The binder covers a surface of strands, loops and helices, mixing exposed hydrophobic side chains with positively charged ones, on a bacterial phage ABA sandwich domain-containing protein. Nothing here has been assayed: all structures and effects on binding are a model's predictions.

Target sequence: MKIQATRKQYIPTWVNADILEELWKVNHSFYVESWVGEPRIGWFAYDIPDVRTGFHTADMYLKEIDGKLTVGFINGRHRTRWLLSKSLNFLPVGLEDSHFEKACEIGLAVARVLGHEEIEL

Starting minibinder, 71 residues: QLSPEEKRIIAETIYAYAIFRRGGTKNAIRAHDIFDRLLKIATSPLAKGFIQAVVEIIDDDPPLGDENDDQ

The predicted pose of the binder on its target:
Amino acid sequence: MKIQATRKQYIPTWVNADILEELWKVNHSFYVESWVGEPRIGWFAYDIPDVRTGFHTADMYLKEIDGKLTVGFINGRHRTRWLLSKSLNFLPVGLEDSHFEKACEIGLAVARVLGHEEIEL
Amino acid sequence: QLSPEEKRIIAETIYAYAIFRRGGTKNAIRAHDIFDRLLKIATSPLAKGFIQAVVEIIDDDPPLGDENDDQ
Repeated sequence: MKIQATRKQYIPTWVNADILEELWKVNHSFYVESWVGEPRIGWFAYDIPDVRTGFHTADMYLKEIDGKLTVGFINGRHRTRWLLSKSLNFLPVGLEDSHFEKACEIGLAVARVLGHEEIEL
Repeated sequence: QLSPEEKRIIAETIYAYAIFRRGGTKNAIRAHDIFDRLLKIATSPLAKGFIQAVVEIIDDDPPLGDENDDQ
């Protein structure tokens, strides 16, 4: 399925799953340990009725809590946890555009998602 | 009856939700920073549960659209 931004400022990015997990745990108040059940209908696009033709990425940004680097989400913590449950080495996340360079420096971001790239979910 | 802490936390949570609903990335981050602070200071299960419920409503919403897309 296509990989689609939820917000214009949050550019779809291939993110290292293990590094995301390590950073996210620092943000205890908003850390999601598990997702159980069916993915939500609102996480997908349906350009063809009853067919998931696209996935709407989360809106993630870098932040610090008590001097420790972590991530925050405007939206999409549950869909991000759902992606992490699929044992993917890399997953698509909408990343705050101004944070891409820093995310690459710390190994969180690998590359921007290219317009032709798709994911099977 | 709600305690003074519970009344204050609920009021501040509703205020943060209103900030989030103004739209834009800056308001969304500001609202989440308020929710985080409230979760750290709340001692009542009722107060914590209310904050968490509002945060989960926000997280499971459909895409918010492209507010402030040229700001």

Each candidate makes changes to the parent sequence, the best binder so far, and is compared with it.

## Candidate 1

Q: What do Ala28Tyr, Phe35Trp and Asp59Trp do?

A: Predicted binding is much weaker, so the parent sequence stays. Binder Ala28 and Phe35 rest against target Ile74 and Phe30 respectively, while Asp59 pairs with target Arg77 and hydrogen-bonds to the backbone from Gly76 to His78. Larger rings may not fit these sites, but the candidate cannot be placed reliably.

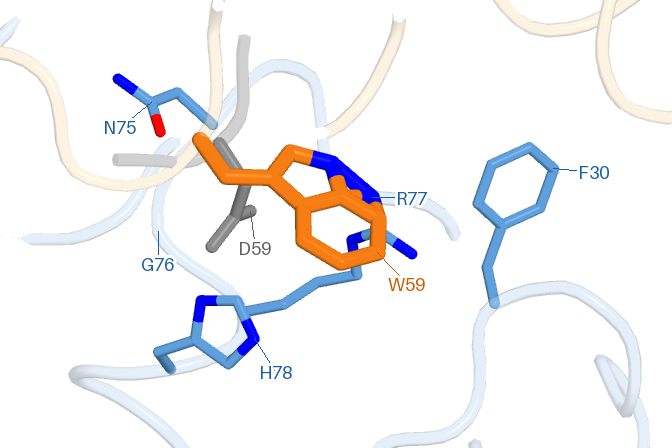
Asp59Trp near target Gly76, Arg77 and His78, with the old side chain gray, the new one orange and target residues blue. Here and below, any dashes link polar atoms that lie close in one sampled model; a bond that most other predictions lack is treated as absent in the text.

## Candidate 2

Q: How do Ala28Leu and Asp33Leu fare in helix 2?

A: They make predicted binding much weaker and are dropped. Leucine cannot keep binder Asp33's salt bridge to target Lys63, and at position 28 it may crowd target Ile74, though the new arrangement is uncertain.

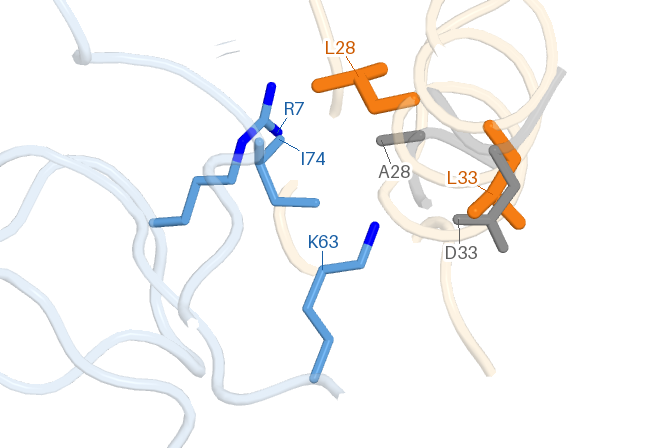
Ala28Leu and Asp33Leu with target Lys63 and Ile74.

## Candidate 3

Q: What follows from Pro63Gly and Leu64Ala in the binder's tail loop?

A: Predicted binding is about the same, and the parent sequence stays. Binder Pro63 lies against target Thr6 and His56, whereas glycine only grazes Thr6. Binder Ala64 trades leucine's packing against target Arg7 for a backbone hydrogen bond, so losses and gains may cancel.

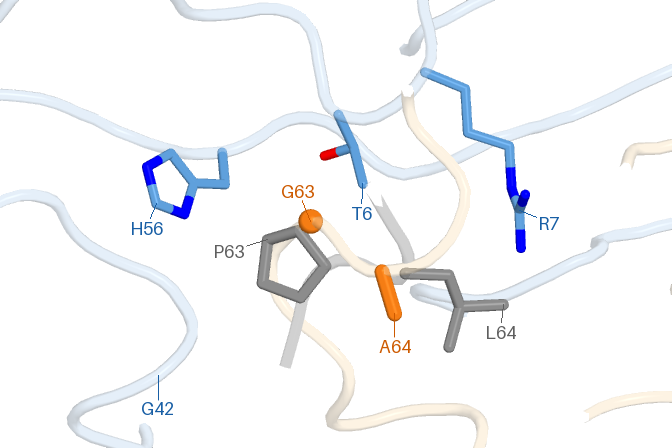
Pro63Gly and Leu64Ala with target Thr6, Arg7 and His56.

## Candidate 4

Q: What about Ala28Leu, Asp36Glu and Leu64Lys?

A: Predicted binding is weaker, and none is kept. Binder Asp36 hydrogen-bonds to target Ser29, which a longer glutamate might overshoot, and binder Lys64 could repel target Arg7. With no dependable structure, both remain guesses.

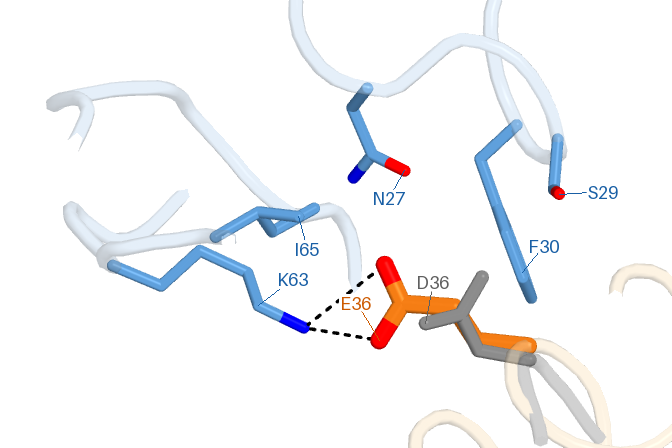
Asp36Glu with target Ser29, Phe30 and Lys63.

## Candidate 5

Q: What happens with Asp59Leu and Asn68Ser?

A: The pair is rejected for weaker predicted binding. Binder Asn68 only brushes target Gln9, so the likelier cause is losing binder Asp59's salt bridge and hydrogen bonds around target Arg77. The new contacts are unresolved.

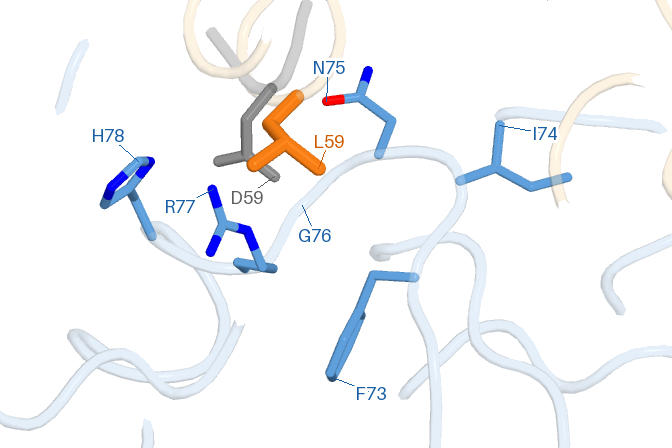
Asp59Leu with target Gly76, Arg77 and His78.

## Candidate 6

Q: How do Asp36Tyr, Leu39Tyr and Glu67Asp compare?

A: Much weaker predicted binding rules them out. Binder Asp36 and Leu39 both lie by target Ser29, where tyrosines could be too bulky, while binder Glu67 has no lasting partner. Where this candidate sits is unclear.

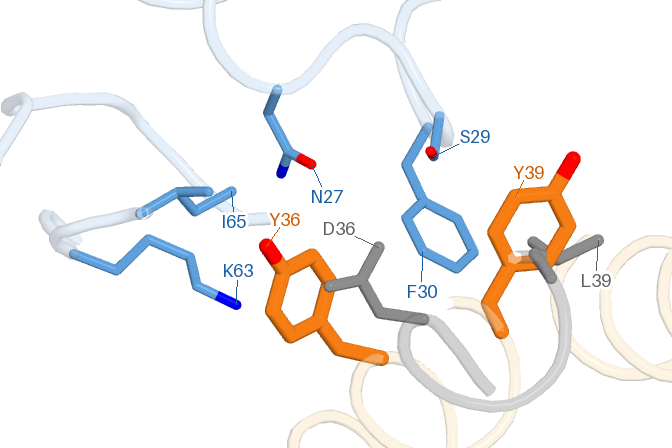
Asp36Tyr and Leu39Tyr with target Ser29 and Phe30.

## Candidate 7

Q: What is the effect of Ile29Leu, Val55Ala and Asp60His?

A: Predicted binding comes out weaker, so the parent sequence stands. Binder Ile29 meets target Tyr61, Val55 meets target Phe30, and Asp60 pairs with target Arg40. Reduced packing or lost charge could be responsible, but no trustworthy placement shows which.

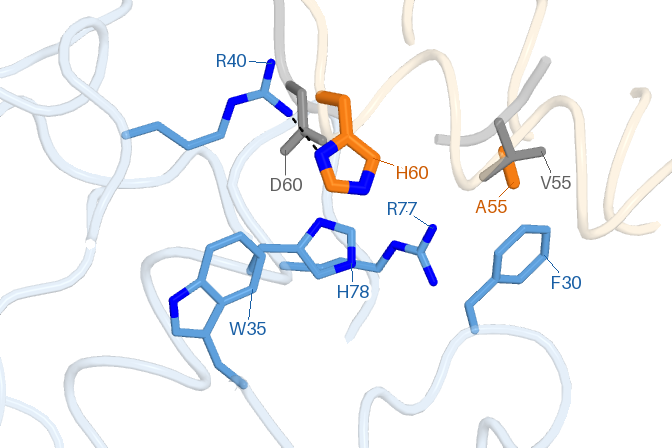
Asp60His and Val55Ala with target Phe30 and Arg40.

## Candidate 8

Q: Where do Phe35Arg, Ile58Met and Asp66Leu lead?

A: To much weaker predicted binding, and all are discarded. Arginine puts a charge where binder Phe35 touches target Phe30, and leucine cannot reproduce binder Asp66's hydrogen bond to the backbone of target Lys8. Either might matter, though the modelled complex is unreliable.

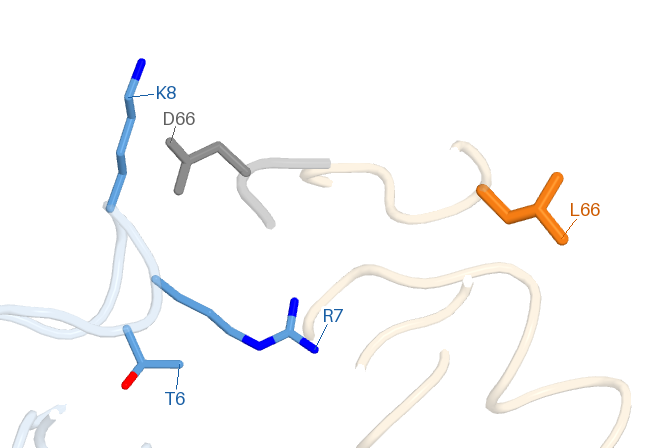
Asp66Leu, overlaid on the parent sequence's pose, with target Thr6, Arg7 and Lys8.

## Candidate 9

Q: What do Asp33Tyr, Leu39Gln and Asp60Tyr bring?

A: Predicted binding is far weaker, and nothing carries forward. The tyrosines remove the acids that pair with target Lys63 and Arg40. No clear pose emerges, but the result suggests this surface favors negative charge.

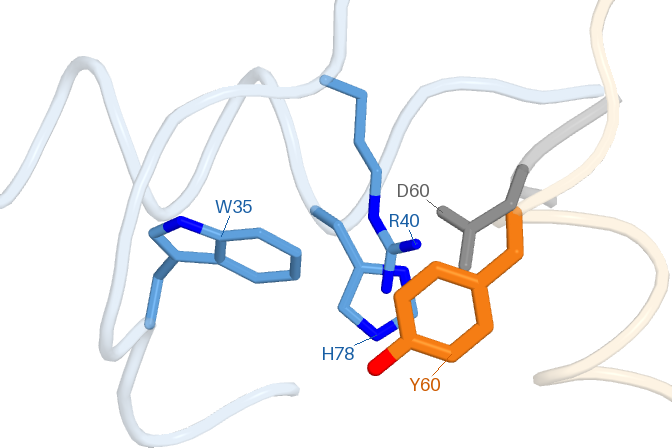
Asp60Tyr with target Trp35, Arg40 and His78.

## Candidate 10

Q: How does the binder respond to Leu39Ile, Lys40Arg and Asp59Leu?

A: Its predicted binding becomes much weaker, so the changes are dropped. Binder Leu39 and Lys40 only skim target Ser29, making Asp59 the natural suspect. The contacts, uncertain here, do not explain why the fall exceeds candidate 5's.

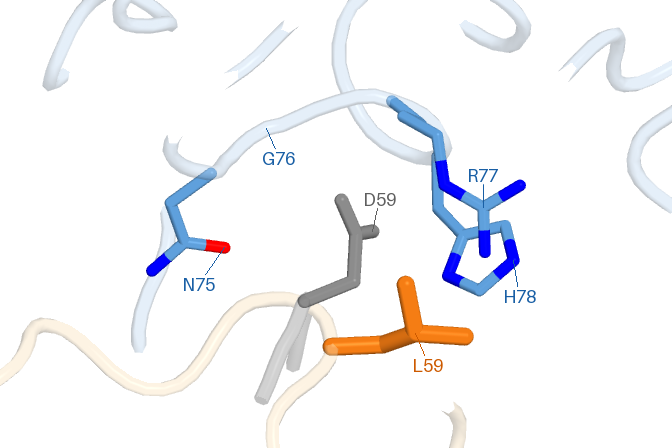
Asp59Leu with target Asn75 through His78.

## Candidate 11

Q: What results from Ala28Asp, Asp59Leu and Glu67Gln?

A: Predicted binding is much weaker, leaving the parent sequence in place. A charge arrives beside hydrophobic target Ile74 while another disappears beside target Arg77. Both are plausible mismatches, although the candidate's position is undetermined.

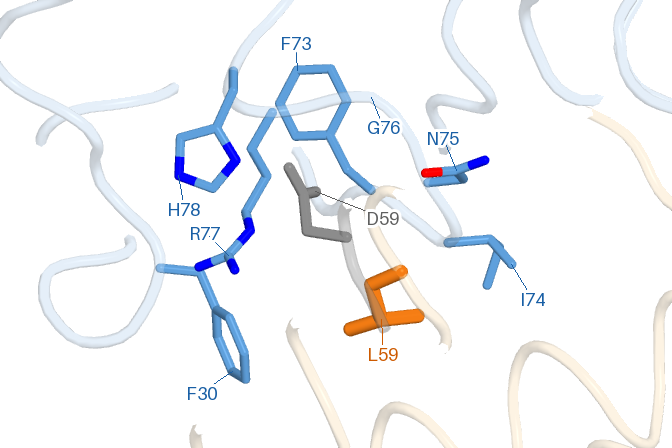
Asp59Leu with target Phe30 and Phe73 through His78.

## Candidate 12

Q: What do Thr25Asn and His32Met do in helix 2?

A: Predicted binding is much stronger, and both enter the parent sequence. Binder Thr25 lies against target Tyr10 and Ile74, whereas asparagine meets target Gln9 and Tyr10 and hydrogen-bonds to the latter. Binder Met32 keeps histidine's contact with target Phe30, perhaps suiting that nonpolar ring better, but not with Ile74.

Elsewhere, binder Leu39 settles against target Ser29 and binder Glu56 pairs with target Arg77, while binder Asp59 and Asp66 lose some contact. Neither change can be credited alone.

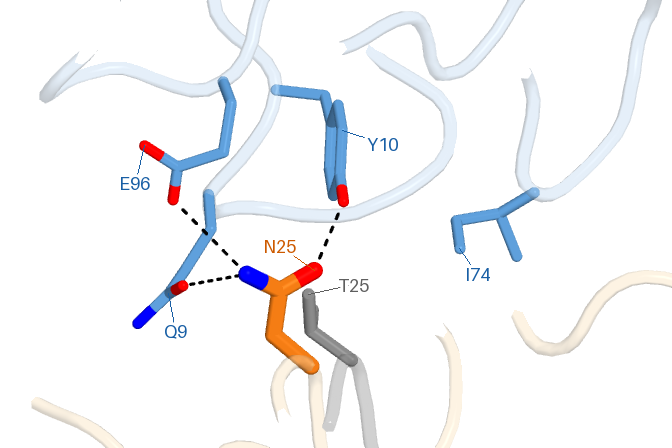
Thr25Asn with target Gln9, Tyr10, Ile74 and Glu96.

## Candidate 13

Q: How do Asp33Gln, Glu67Asp and Gln71Met fare?

A: They give much weaker predicted binding and are set aside. Binder Asp67 keeps the salt bridge that Glu67 now makes with target Arg7 and adds contacts with target Lys8 and Gln9, while Met71 finds no partner. However, binder Gln33 loses the bridge to target Lys63, and binder Asp36 and Glu56 lose their bonds to target Ser29 and Arg77. These helix losses seem to outweigh the tail's gains.

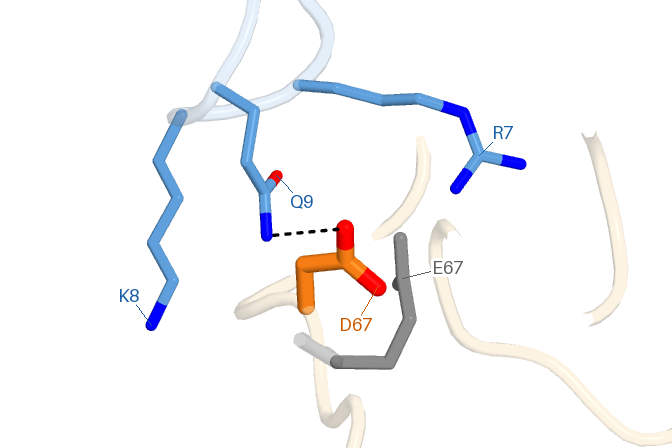
Glu67Asp with target Arg7, Lys8 and Gln9.

## Candidate 14

Q: What happens with Ile29His, Glu56Asp and Glu67Lys?

A: Predicted binding is stronger, making this the parent sequence. Binder His29 retains isoleucine's contact with target Tyr61, reaches Ile74, and hydrogen-bonds to target Tyr10 and Glu96, a double role that suits a polar ring. Binder Asp56 still pairs with target Arg77 and also touches His78.

These gains apparently offset the lost salt bridges from binder positions 67 and 33 to target Arg7 and Lys63. The Asp33 bridge therefore looks dispensable in this setting.

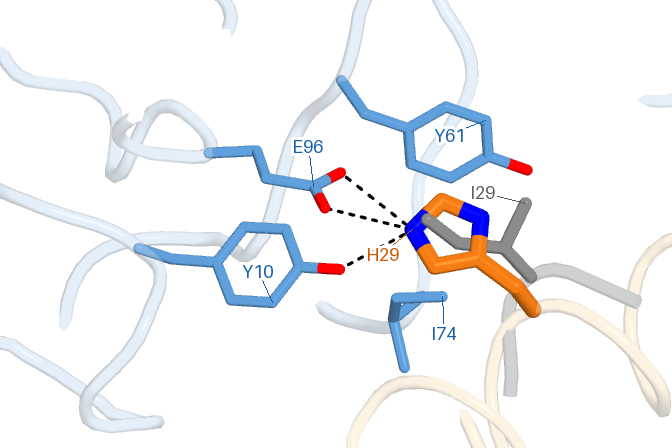
Ile29His with target Tyr10, Tyr61, Ile74 and Glu96.

## Candidate 15

Q: What about Ile19Leu, Pro63Phe and Asp66Thr?

A: Stronger predicted binding carries all three forward. Binder Phe63 spans target Thr6 and His56, where proline in the parent sequence meets only His56. Binder Thr66 leans on target Arg7, replacing an aspartate with no stable contact, and position 19 in helix 1 stays unengaged.

Binder Ile58 and Asp61 also gain backbone hydrogen bonds to target Asn75. A better-seated tail may explain the result, but no change is tested alone.

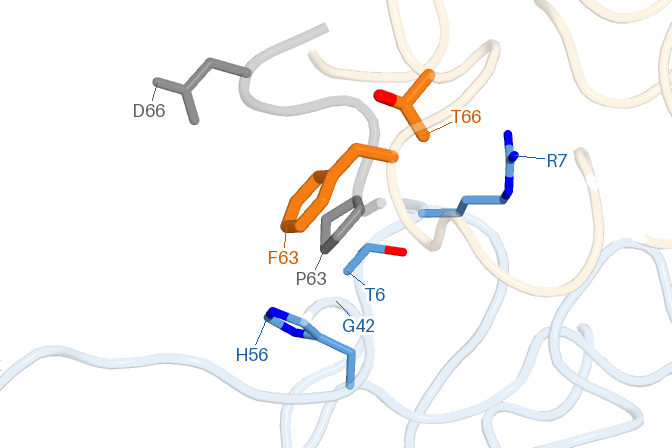
Pro63Phe and Asp66Thr with target Thr6, Arg7 and His56.

## Candidate 16

Q: What follows from Leu39Pro, Leu64Arg and Gln71Val?

A: Predicted binding is much weaker, and the parent sequence is retained. Binder Leu39 rests on target Ser29 and Phe30, whereas proline hardly reaches Ser29 and may distort helix 2. Binder Arg64 loses the backbone hydrogen bond to target Arg7, possibly through charge repulsion, and position 71 stays free. Despite some new contacts elsewhere, binder Asp59 also loses backbone bonds to target Gly76 and Arg79.

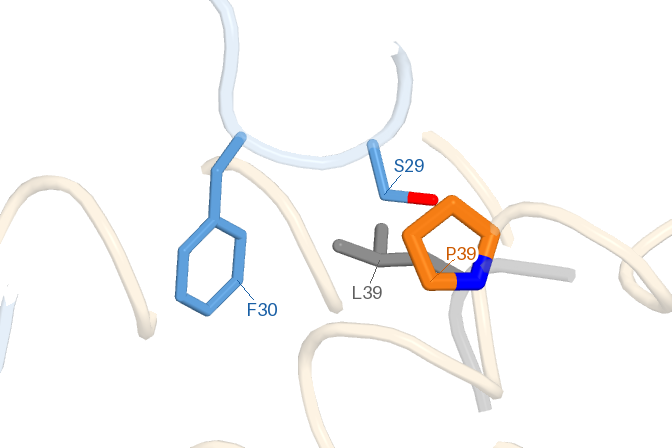
Leu39Pro with target Ser29 and Phe30.

## What this target wants

The best design is candidate 15, with much stronger predicted binding than the start. It carries Ile19Leu, Thr25Asn, Ile29His, His32Met, Glu56Asp, Pro63Phe, Asp66Thr and Glu67Lys.

Final sequence: QLSPEEKRIIAETIYAYALFRRGGNKNAHRAMDIFDRLLKIATSPLAKGFIQAVVDIIDDDPFLGTKNDDQ

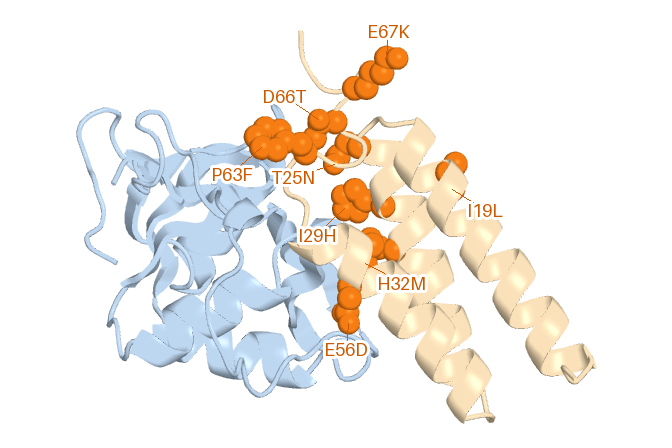
The whole final complex, with the target pale blue, the binder pale orange and side chains that differ from the start as orange spheres.

The predictions favor nonpolar binder side chains over target Phe30 and Ile74: Phe20, a small Ala28, Met32, Phe35, Leu39 and Val55. Beside these, they favor hydrogen-bonding groups, with binder Asn25 and His29 facing target Tyr10 and Glu96.

Acids suit the basic patches, with binder Asp56 and Asp59 at target Arg77, Asp60 at target Arg40, and Asp36 at target Lys63. In the tail, the favored design sets aromatic Phe63 against target Thr6 and His56, and Thr66 and the neighboring backbone along target Arg7.

The predictions disfavor removing the acids at binder positions 59 and 60, enlarging Ala28 or Asp36, replacing Phe35, putting proline in helix 2, and placing positive charge at 64. Every candidate replacing binder Asp33 also fares poorly, although its salt bridge does not survive. Because all changes come in groups, each single-position preference is an inference.